Client: The target is phosphoribosylglycinamide formyltransferase from Microbacteriaceae, possibly just one domain of it.

Target sequence: MDPWHPLVERVRAVCLELPEAVEVEAWGRPTFRAAKPIFVHVSASMERPLSIVLKTDPVEHLALVQDDRFFGPPYYDRDHWVGVDLDRPETDWALIAELIETSYRQVANRRQLTALDAMRPEHAGP

Starting antibody Fv: VH: QVQLQQSGAELVKPGASVKLSCKASGYTDTNYADYWVKQRPGQGLEWIGEIIALIDYINFNEKFKSKATLTVDKSSSTAYMQLSSLTSEDSAVYYCTRQGKKIYWGQGTLVTVSA VL: DIQMTQSPASLSVSVGETVTITCRASENILDNLAWYQQKQGKSPQLLVYAASNLADGVPSRFSGSGSGTQYSLKINSLQSEDFGSYYCQHGFLDRITFGGGTKLEIK

A model of the two together, with the target as the first chain:
Amino acid sequence: MDPWHPLVERVRAVCLELPEAVEVEAWGRPTFRAAKPIFVHVSASMERPLSIVLKTDPVEHLALVQDDRFFGPPYYDRDHWVGVDLDRPETDWALIAELIETSYRQVANRRQLTALDAMRPEHAGP
Amino acid sequence: QVQLQQSGAELVKPGASVKLSCKASGYTDTNYADYWVKQRPGQGLEWIGEIIALIDYINFNEKFKSKATLTVDKSSSTAYMQLSSLTSEDSAVYYCTRQGKKIYWGQGTLVTVSA
Amino acid sequence: DIQMTQSPASLSVSVGETVTITCRASENILDNLAWYQQKQGKSPQLLVYAASNLADGVPSRFSGSGSGTQYSLKINSLQSEDFGSYYCQHGFLDRITFGGGTKLEIK
Repeated sequence: MDPWHPLVERVRAVCLELPEAVEVEAWGRPTFRAAKPIFVHVSASMERPLSIVLKTDPVEHLALVQDDRFFGPPYYDRDHWVGVDLDRPETDWALIAELIETSYRQVANRRQLTALDAMRPEHAGP
Repeated sequence: QVQLQQSGAELVKPGASVKLSCKASGYTDTNYADYWVKQRPGQGLEWIGEIIALIDYINFNEKFKSKATLTVDKSSSTAYMQLSSLTSEDSAVYYCTRQGKKIYWGQGTLVTVSA
Repeated sequence: DIQMTQSPASLSVSVGETVTITCRASENILDNLAWYQQKQGKSPQLLVYAASNLADGVPSRFSGSGSGTQYSLKINSLQSEDFGSYYCQHGFLDRITFGGGTKLEIK
């Protein structure tokens, strides 16, 4: 899978705007880390040539895996990781960006979350 | 050209410790992970752990968590692995490998633990 | 952790033959699999990453394939420089496992 594919570049742009986000290549595929923990892993398989794997809000996870836009990586499903196929004409990039930010929130530390909330007035509360 | 140069062979006694080094030269990319791999004579490859210097991240194979310590000296571009409380099971060739835009392997360091 | 079962453990073949080495994962690994070659007395070298992508400088007679739990490395028209040991390796979300290896010997 080409790490410079336009859809990968779009994911990269969303990921790297988040506080302390860094790209580290793992085994030929881009990963994005909130400094240390991974929050997005770019993936490719014969069945799904271009996807991302991200960590979901545990409350929402069960509903997401029932939606056929998503797939559960069987080994990692227990930790609420879900795959999202990006190579579809109906891909909702507003939703993808929201899921990436949610994944970041699942792994980020308190300082990183405070910085993110400062960037998102509607998340910072009243 | 990029090279990973590992320290020389070690002959050590049971119970001792050894510190292996892996010096990178000609390498300018900062987006990489360093891995350590064990290979006993006539056996397969077994990963020990990883260190990602850019983000100070260390991750171990659970089997080696109490055996190995991983560090990096960024100023000399040298990765280190210390093995403690050596036994005959630790006699092996130890490789360092660096994953970034390209993959490089050191030449290996033979450690022989002998009474 | 994911177990990687590699077969055969050894194989004797002649130059010019086509060889297939397999690696079975205990669970679906979403093509997060690499293949390495290790020649006698040398360091391992990457052949294939992400199940099917050839590493730079690897001859086109090598190919990787598979999905889910079943993966293969194929060597078309084996050359004398191809004998040695071959390893599959799984790496995903900071978890890493090597297969047991396949020793490829000249008949």

Consultant: Every structure and binding verdict here comes from computation, not experiment.

Client: Numbering sequentially along the heavy (HC) and light (LC) chains, the first step is HC I55->Q / LC E27->F / LC L30->R. These positions contact target A35, Y75 and R29/F71/P73, respectively. Is the variant a predicted improvement?

Consultant: No, a large step backward, with no reliable pose. Arginine may be unwelcome beside target R29 and F71, but any of the mutations could be responsible.

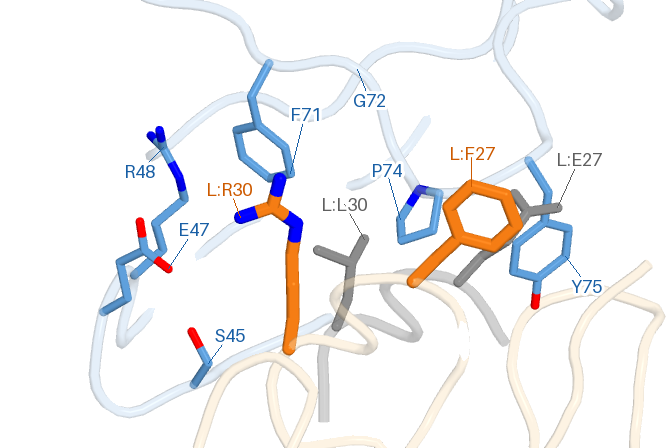
LC L30->R / LC E27->F near target F71, P74 and Y75, with old side chains gray, new ones orange and target residues blue. Only one of the repeated predictions is pictured each time, with dashes for its possible hydrogen bonds; the description keeps to bonds found in a majority of the models.

Client: LC L93 nestles against target I38, H41, Y76 and W81. Do you estimate that LC L93->I strengthens, weakens or preserves binding?

Consultant: Weakens, by this estimate. Isoleucine keeps the other partners but misses target I38, and HC I55 leaves target A35. Branching nearer the backbone probably fits this pocket less well.

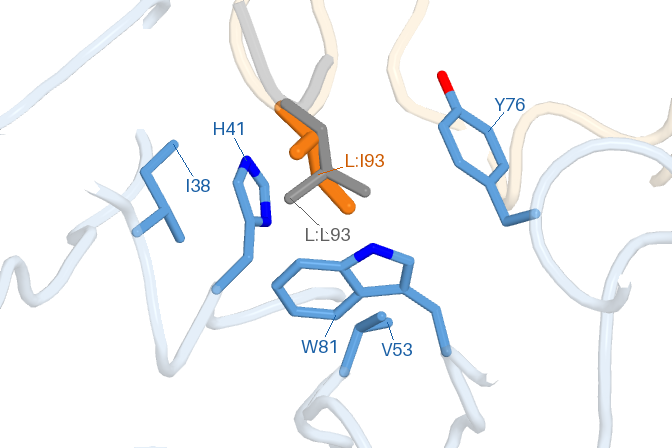
LC L93->I with target I38, H41, Y76 and W81.

Client: Take HC D56->N / LC L30->I / LC L93->V. HC D56 makes a backbone hydrogen bond to target K36, LC L30 makes one to R29 and meets F71 and P73, and LC L93 fills its pocket. Is predicted affinity enhanced?

Consultant: No, diminished. LC I30 lies against target V53, F71 and Y76, but both backbone bonds go, and LC V93 holds only W81. Valine may underfill the pocket, though its effect isn't isolated.

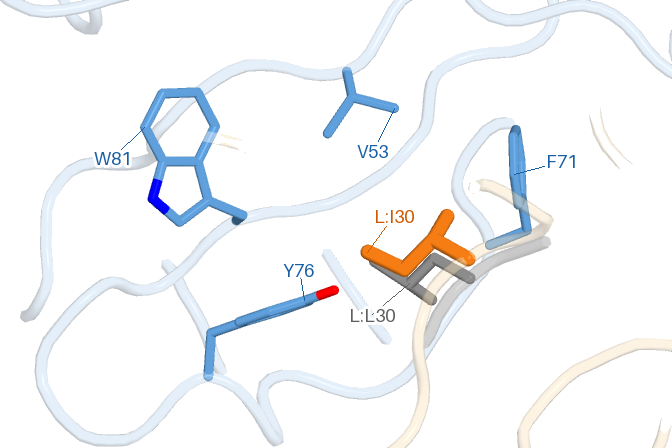
LC L30->I with target V53, F71 and Y76, the old binder overlaid on the new pose.

Client: How would LC L93->R, replacing the leucine between target I38, H41, Y76 and W81, change the modelled interaction?

Consultant: It would weaken it greatly, leaving no dependable pose. Burying a long, charged side chain among largely hydrophobic neighbours is probably too costly.

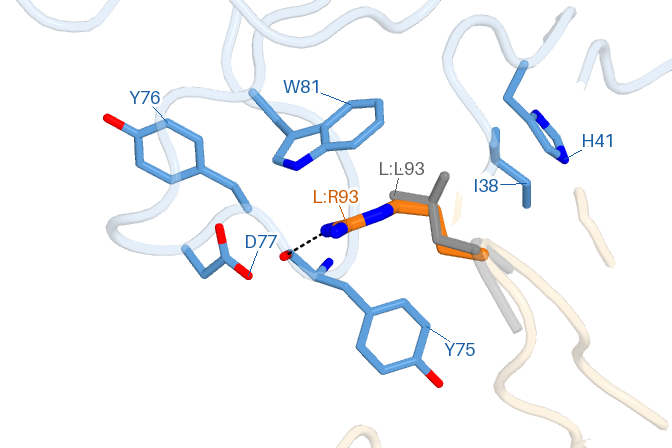
LC L93->R near target I38, H41, Y76 and W81.

Client: LC N53 grazes target M1, LC G91 grazes W27, and LC I96 rests on W27. Does LC N53->K / LC G91->Y / LC I96->W make a weaker predicted binder?

Consultant: No, it's about unchanged, so the template stays. Both new rings meet target W27, and the lysine still only brushes M1. However, HC Y35 loses W27 and LC R95 loses its hydrogen bond to target Y75, so gains and losses may cancel.

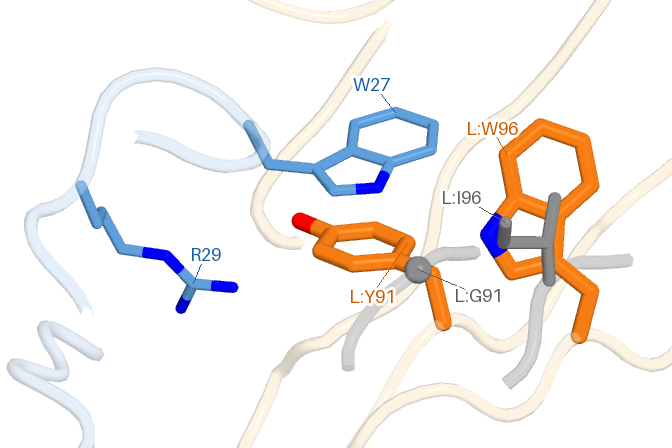
LC I96->W / LC G91->Y with target W27 and R29.

Client: HC G100 skims target E25, while HC K101 has no lasting contact. Is HC G100->N / HC K101->S a predicted improvement over the template?

Consultant: Yes, and it becomes the template. HC S101 makes a backbone hydrogen bond to target E25, and HC N100 lightly touches E25 and G28, although LC I96 leaves W27. The pair may seat CDR-H3 better, but neither earns the credit alone.

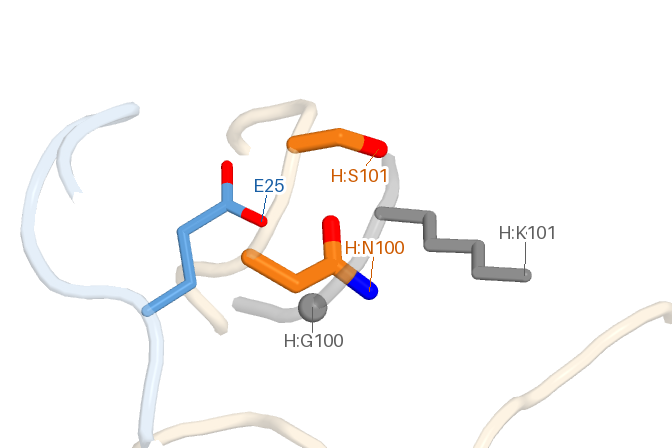
HC G100->N / HC K101->S with target E25.

Client: LC D94 forms a salt bridge with target R33. What's your best estimate for binding with LC D94->P?

Consultant: Sharply weaker, by this estimate, with no trustworthy pose. Proline cannot pair with the arginine and may also distort CDR-L3.

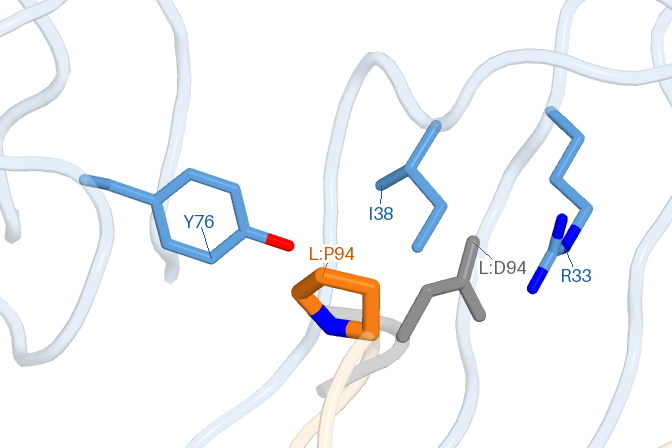
LC D94->P near target R33, I38 and Y76.

Client: HC Y35 leans on target W27, HC L54 brushes E23, and HC I55 now rests on R33. Does HC Y35->E / HC L54->D / HC I55->V show enhanced predicted affinity?

Consultant: No, diminished. HC E35 hydrogen-bonds to target W27 and HC V55 meets V22 and A35, but HC D54 finds no steady partner. LC D1 and LC E27 lose hydrogen bonds to target Y75. Added negative charge may suit the acidic stretch around target E23 poorly.

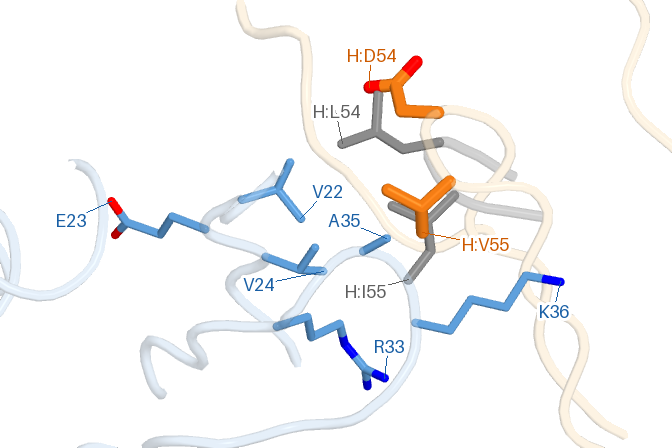
HC I55->V / HC L54->D with target V22, E23, R33 and A35.

Client: LC E27 now touches target P74 and Y75 and forms a salt bridge with R78. LC F92 contacts target H41, V53 and Y76, beside LC L93 in its pocket. How would LC E27->R / LC F92->R / LC L93->Y change the modelled interaction?

Consultant: It would weaken it severely, and no convincing pose emerges. Charge reversal beside target R78, a buried arginine and an overfilled pocket are all plausible causes.

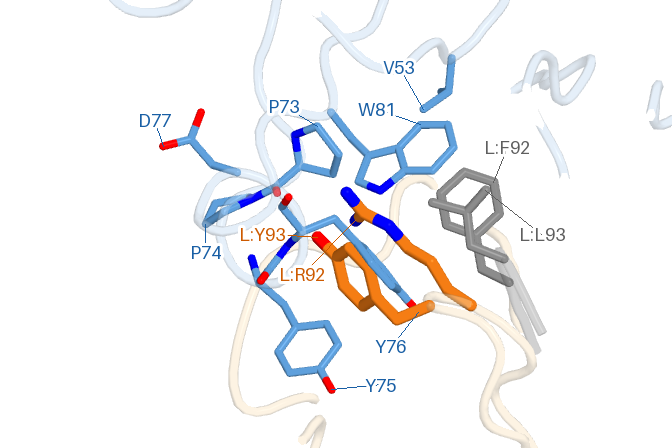
LC F92->R / LC L93->Y near target V53, Y76 and W81, the variant overlaid on the earlier design's pose.

Client: Does LC D94->F, replacing the salt-bridge partner of target R33, make a weaker predicted binder?

Consultant: Yes, far weaker, with no settled pose. A ring does no better than proline, suggesting that the lost charge pairing is the common problem.

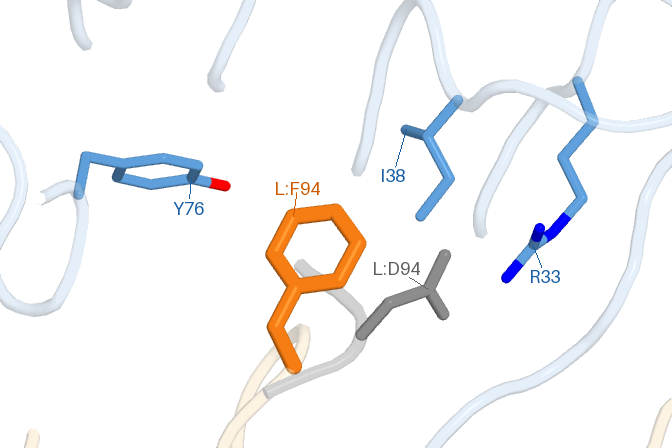
LC D94->F near target R33, I38 and Y76.

Client: LC G91 hardly reaches target W27. Is LC G91->Y alone a predicted improvement?

Consultant: Yes, and it joins the template. Tyrosine packs against target W27, probably filling space that glycine leaves empty. HC N100 also gains a backbone hydrogen bond with target G28, while some LC contacts with Y75 and Y76 lapse. The earlier, neutral trio had other mutations and another template, either of which could mask the benefit.

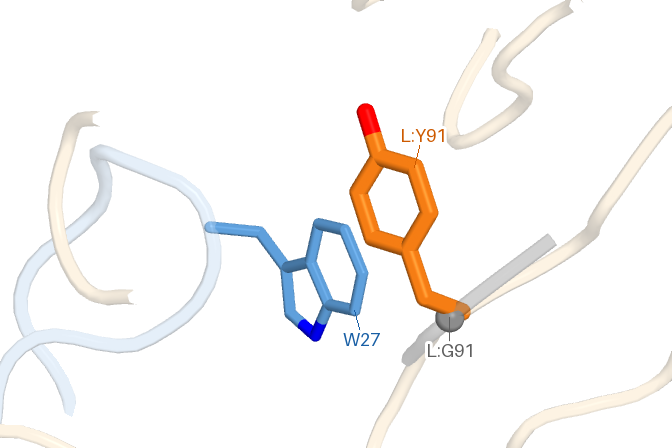
LC G91->Y with target W27.

Client: LC F92 now sits against target H41, V53 and P74. Do you estimate that LC F92->Y strengthens, weakens or preserves binding?

Consultant: Weakens, by this estimate. Tyrosine hydrogen-bonds to the backbone of target P74 and meets Y76, but leaves H41 and V53. LC L93 loses target I38 and W81, and the LC D94 salt bridge breaks. Accommodating the hydroxyl seems to shift the loop.

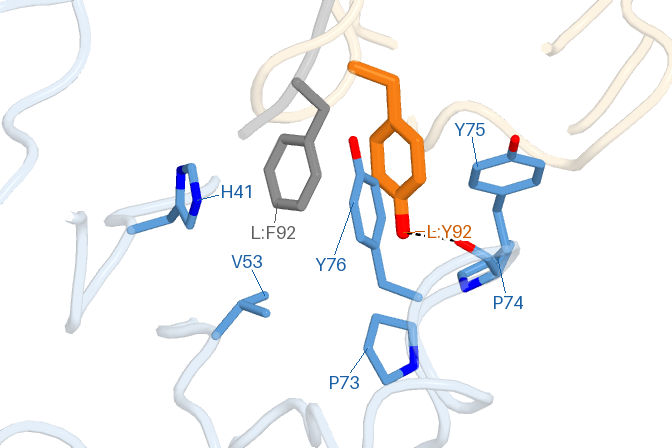
LC F92->Y with target H41, V53, P74 and Y76.

Client: HC I103 lies on target W27, and LC F92 on H41, V53 and P74. Does HC I103->Y / LC F92->L enhance predicted affinity?

Consultant: No, it's diminished. HC Y103 hydrogen-bonds to the backbone of target W27, while HC Q99 loses its own bond there. LC L92 keeps target H41 and gains Y76 but gives up V53 and P74. Leucine may cover this patch less well, though either mutation could be responsible.

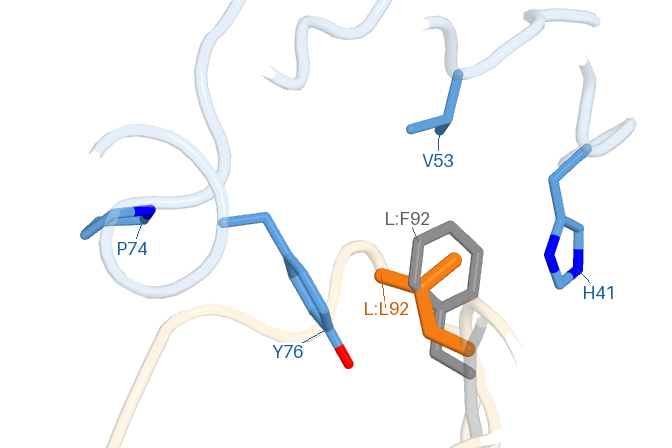
LC F92->L with target H41, V53, P74 and Y76.

Client: HC Q99 touches target W27 and bonds to its backbone, LC L30 meets F71, P73 and P74, and LC I96 touches W27 again. How would HC Q99->L / LC L30->I / LC I96->S change the modelled interaction?

Consultant: It would strengthen it, giving a new template. HC L99 packs on target W27 without the hydrogen bond, LC I30 keeps F71 and P74, and LC S96 has no stable contact. LC N28 gains a hydrogen bond to the backbone of target G72. Leucine may suit the tryptophan better, but these contacts don't fully explain the gain, and LC L30->I also appears in an earlier losing combination.

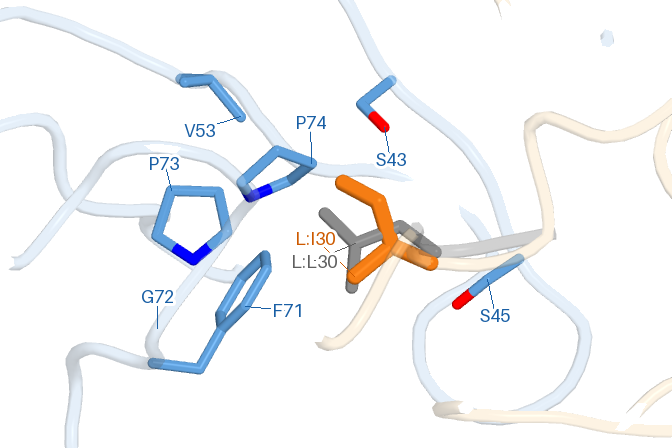
LC L30->I with target F71, G72, P73 and P74.

Client: HC A33 has no regular partner, and HC L54 just brushes target V24. Does HC A33->I / HC L54->S make a weaker predicted binder?

Consultant: Yes, weaker. HC I33 reaches target A26, but HC S54 holds nothing steadily, and LC I30 loses target P74. Such small contact changes leave the cause unclear.

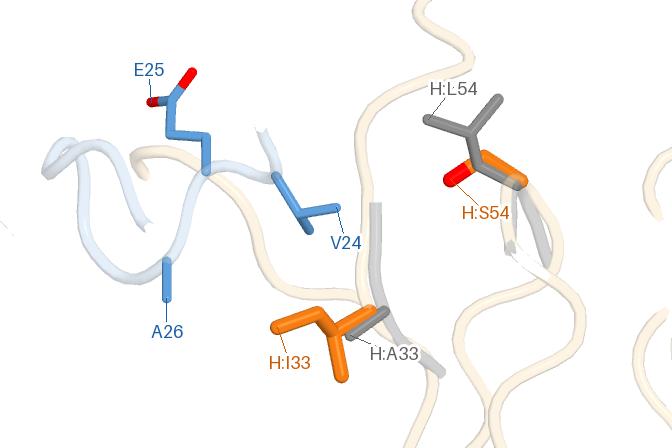
HC A33->I / HC L54->S with target V24, E25 and A26.

Client: Which design is best overall?

Consultant: The template carrying HC Q99->L / HC G100->N / HC K101->S / LC L30->I / LC G91->Y / LC I96->S. It is predicted to bind far better than the start, with a confidently modelled interface.

Final sequence: VH: QVQLQQSGAELVKPGASVKLSCKASGYTDTNYADYWVKQRPGQGLEWIGEIIALIDYINFNEKFKSKATLTVDKSSSTAYMQLSSLTSEDSAVYYCTRLNSKIYWGQGTLVTVSA VL: DIQMTQSPASLSVSVGETVTITCRASENIIDNLAWYQQKQGKSPQLLVYAASNLADGVPSRFSGSGSGTQYSLKINSLQSEDFGSYYCQHYFLDRSTFGGGTKLEIK

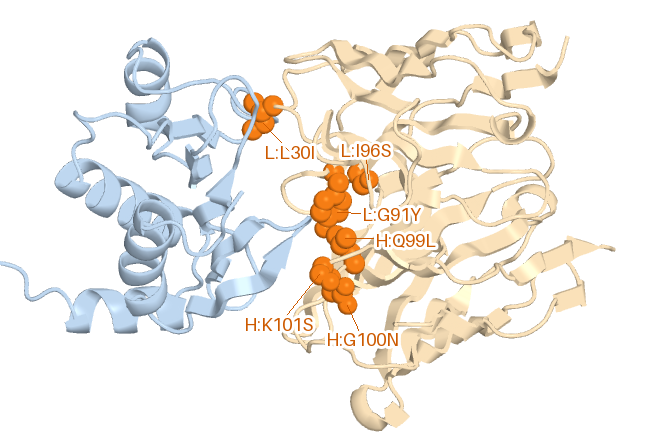
The final complex, with the target pale blue, the binder pale orange and side chains that differ from the start as orange spheres.

Client: What does this target want from a binder?

Consultant: The predictions favor keeping the core of CDR-L3: phenylalanine at LC 92 against target H41, V53 and P74, leucine at LC 93 against I38, H41 and W81, and aspartate at LC 94 paired with R33. They also favor aromatic and aliphatic packing around target W27, from LC Y91, HC L99 and HC I103, with the polar HC N100 and HC S101 as a pair. An aliphatic side chain at LC 30 covers target F71 and P74, while HC N31, HC D56 and LC E27 supply hydrogen bonds to target E25, K36 and Y75.

They argue against arginine at LC 93, losing the acid at LC 94, and even conservative swaps at LC 92 or LC 93. An extra hydrogen bond appears to be a poor trade when it displaces that core.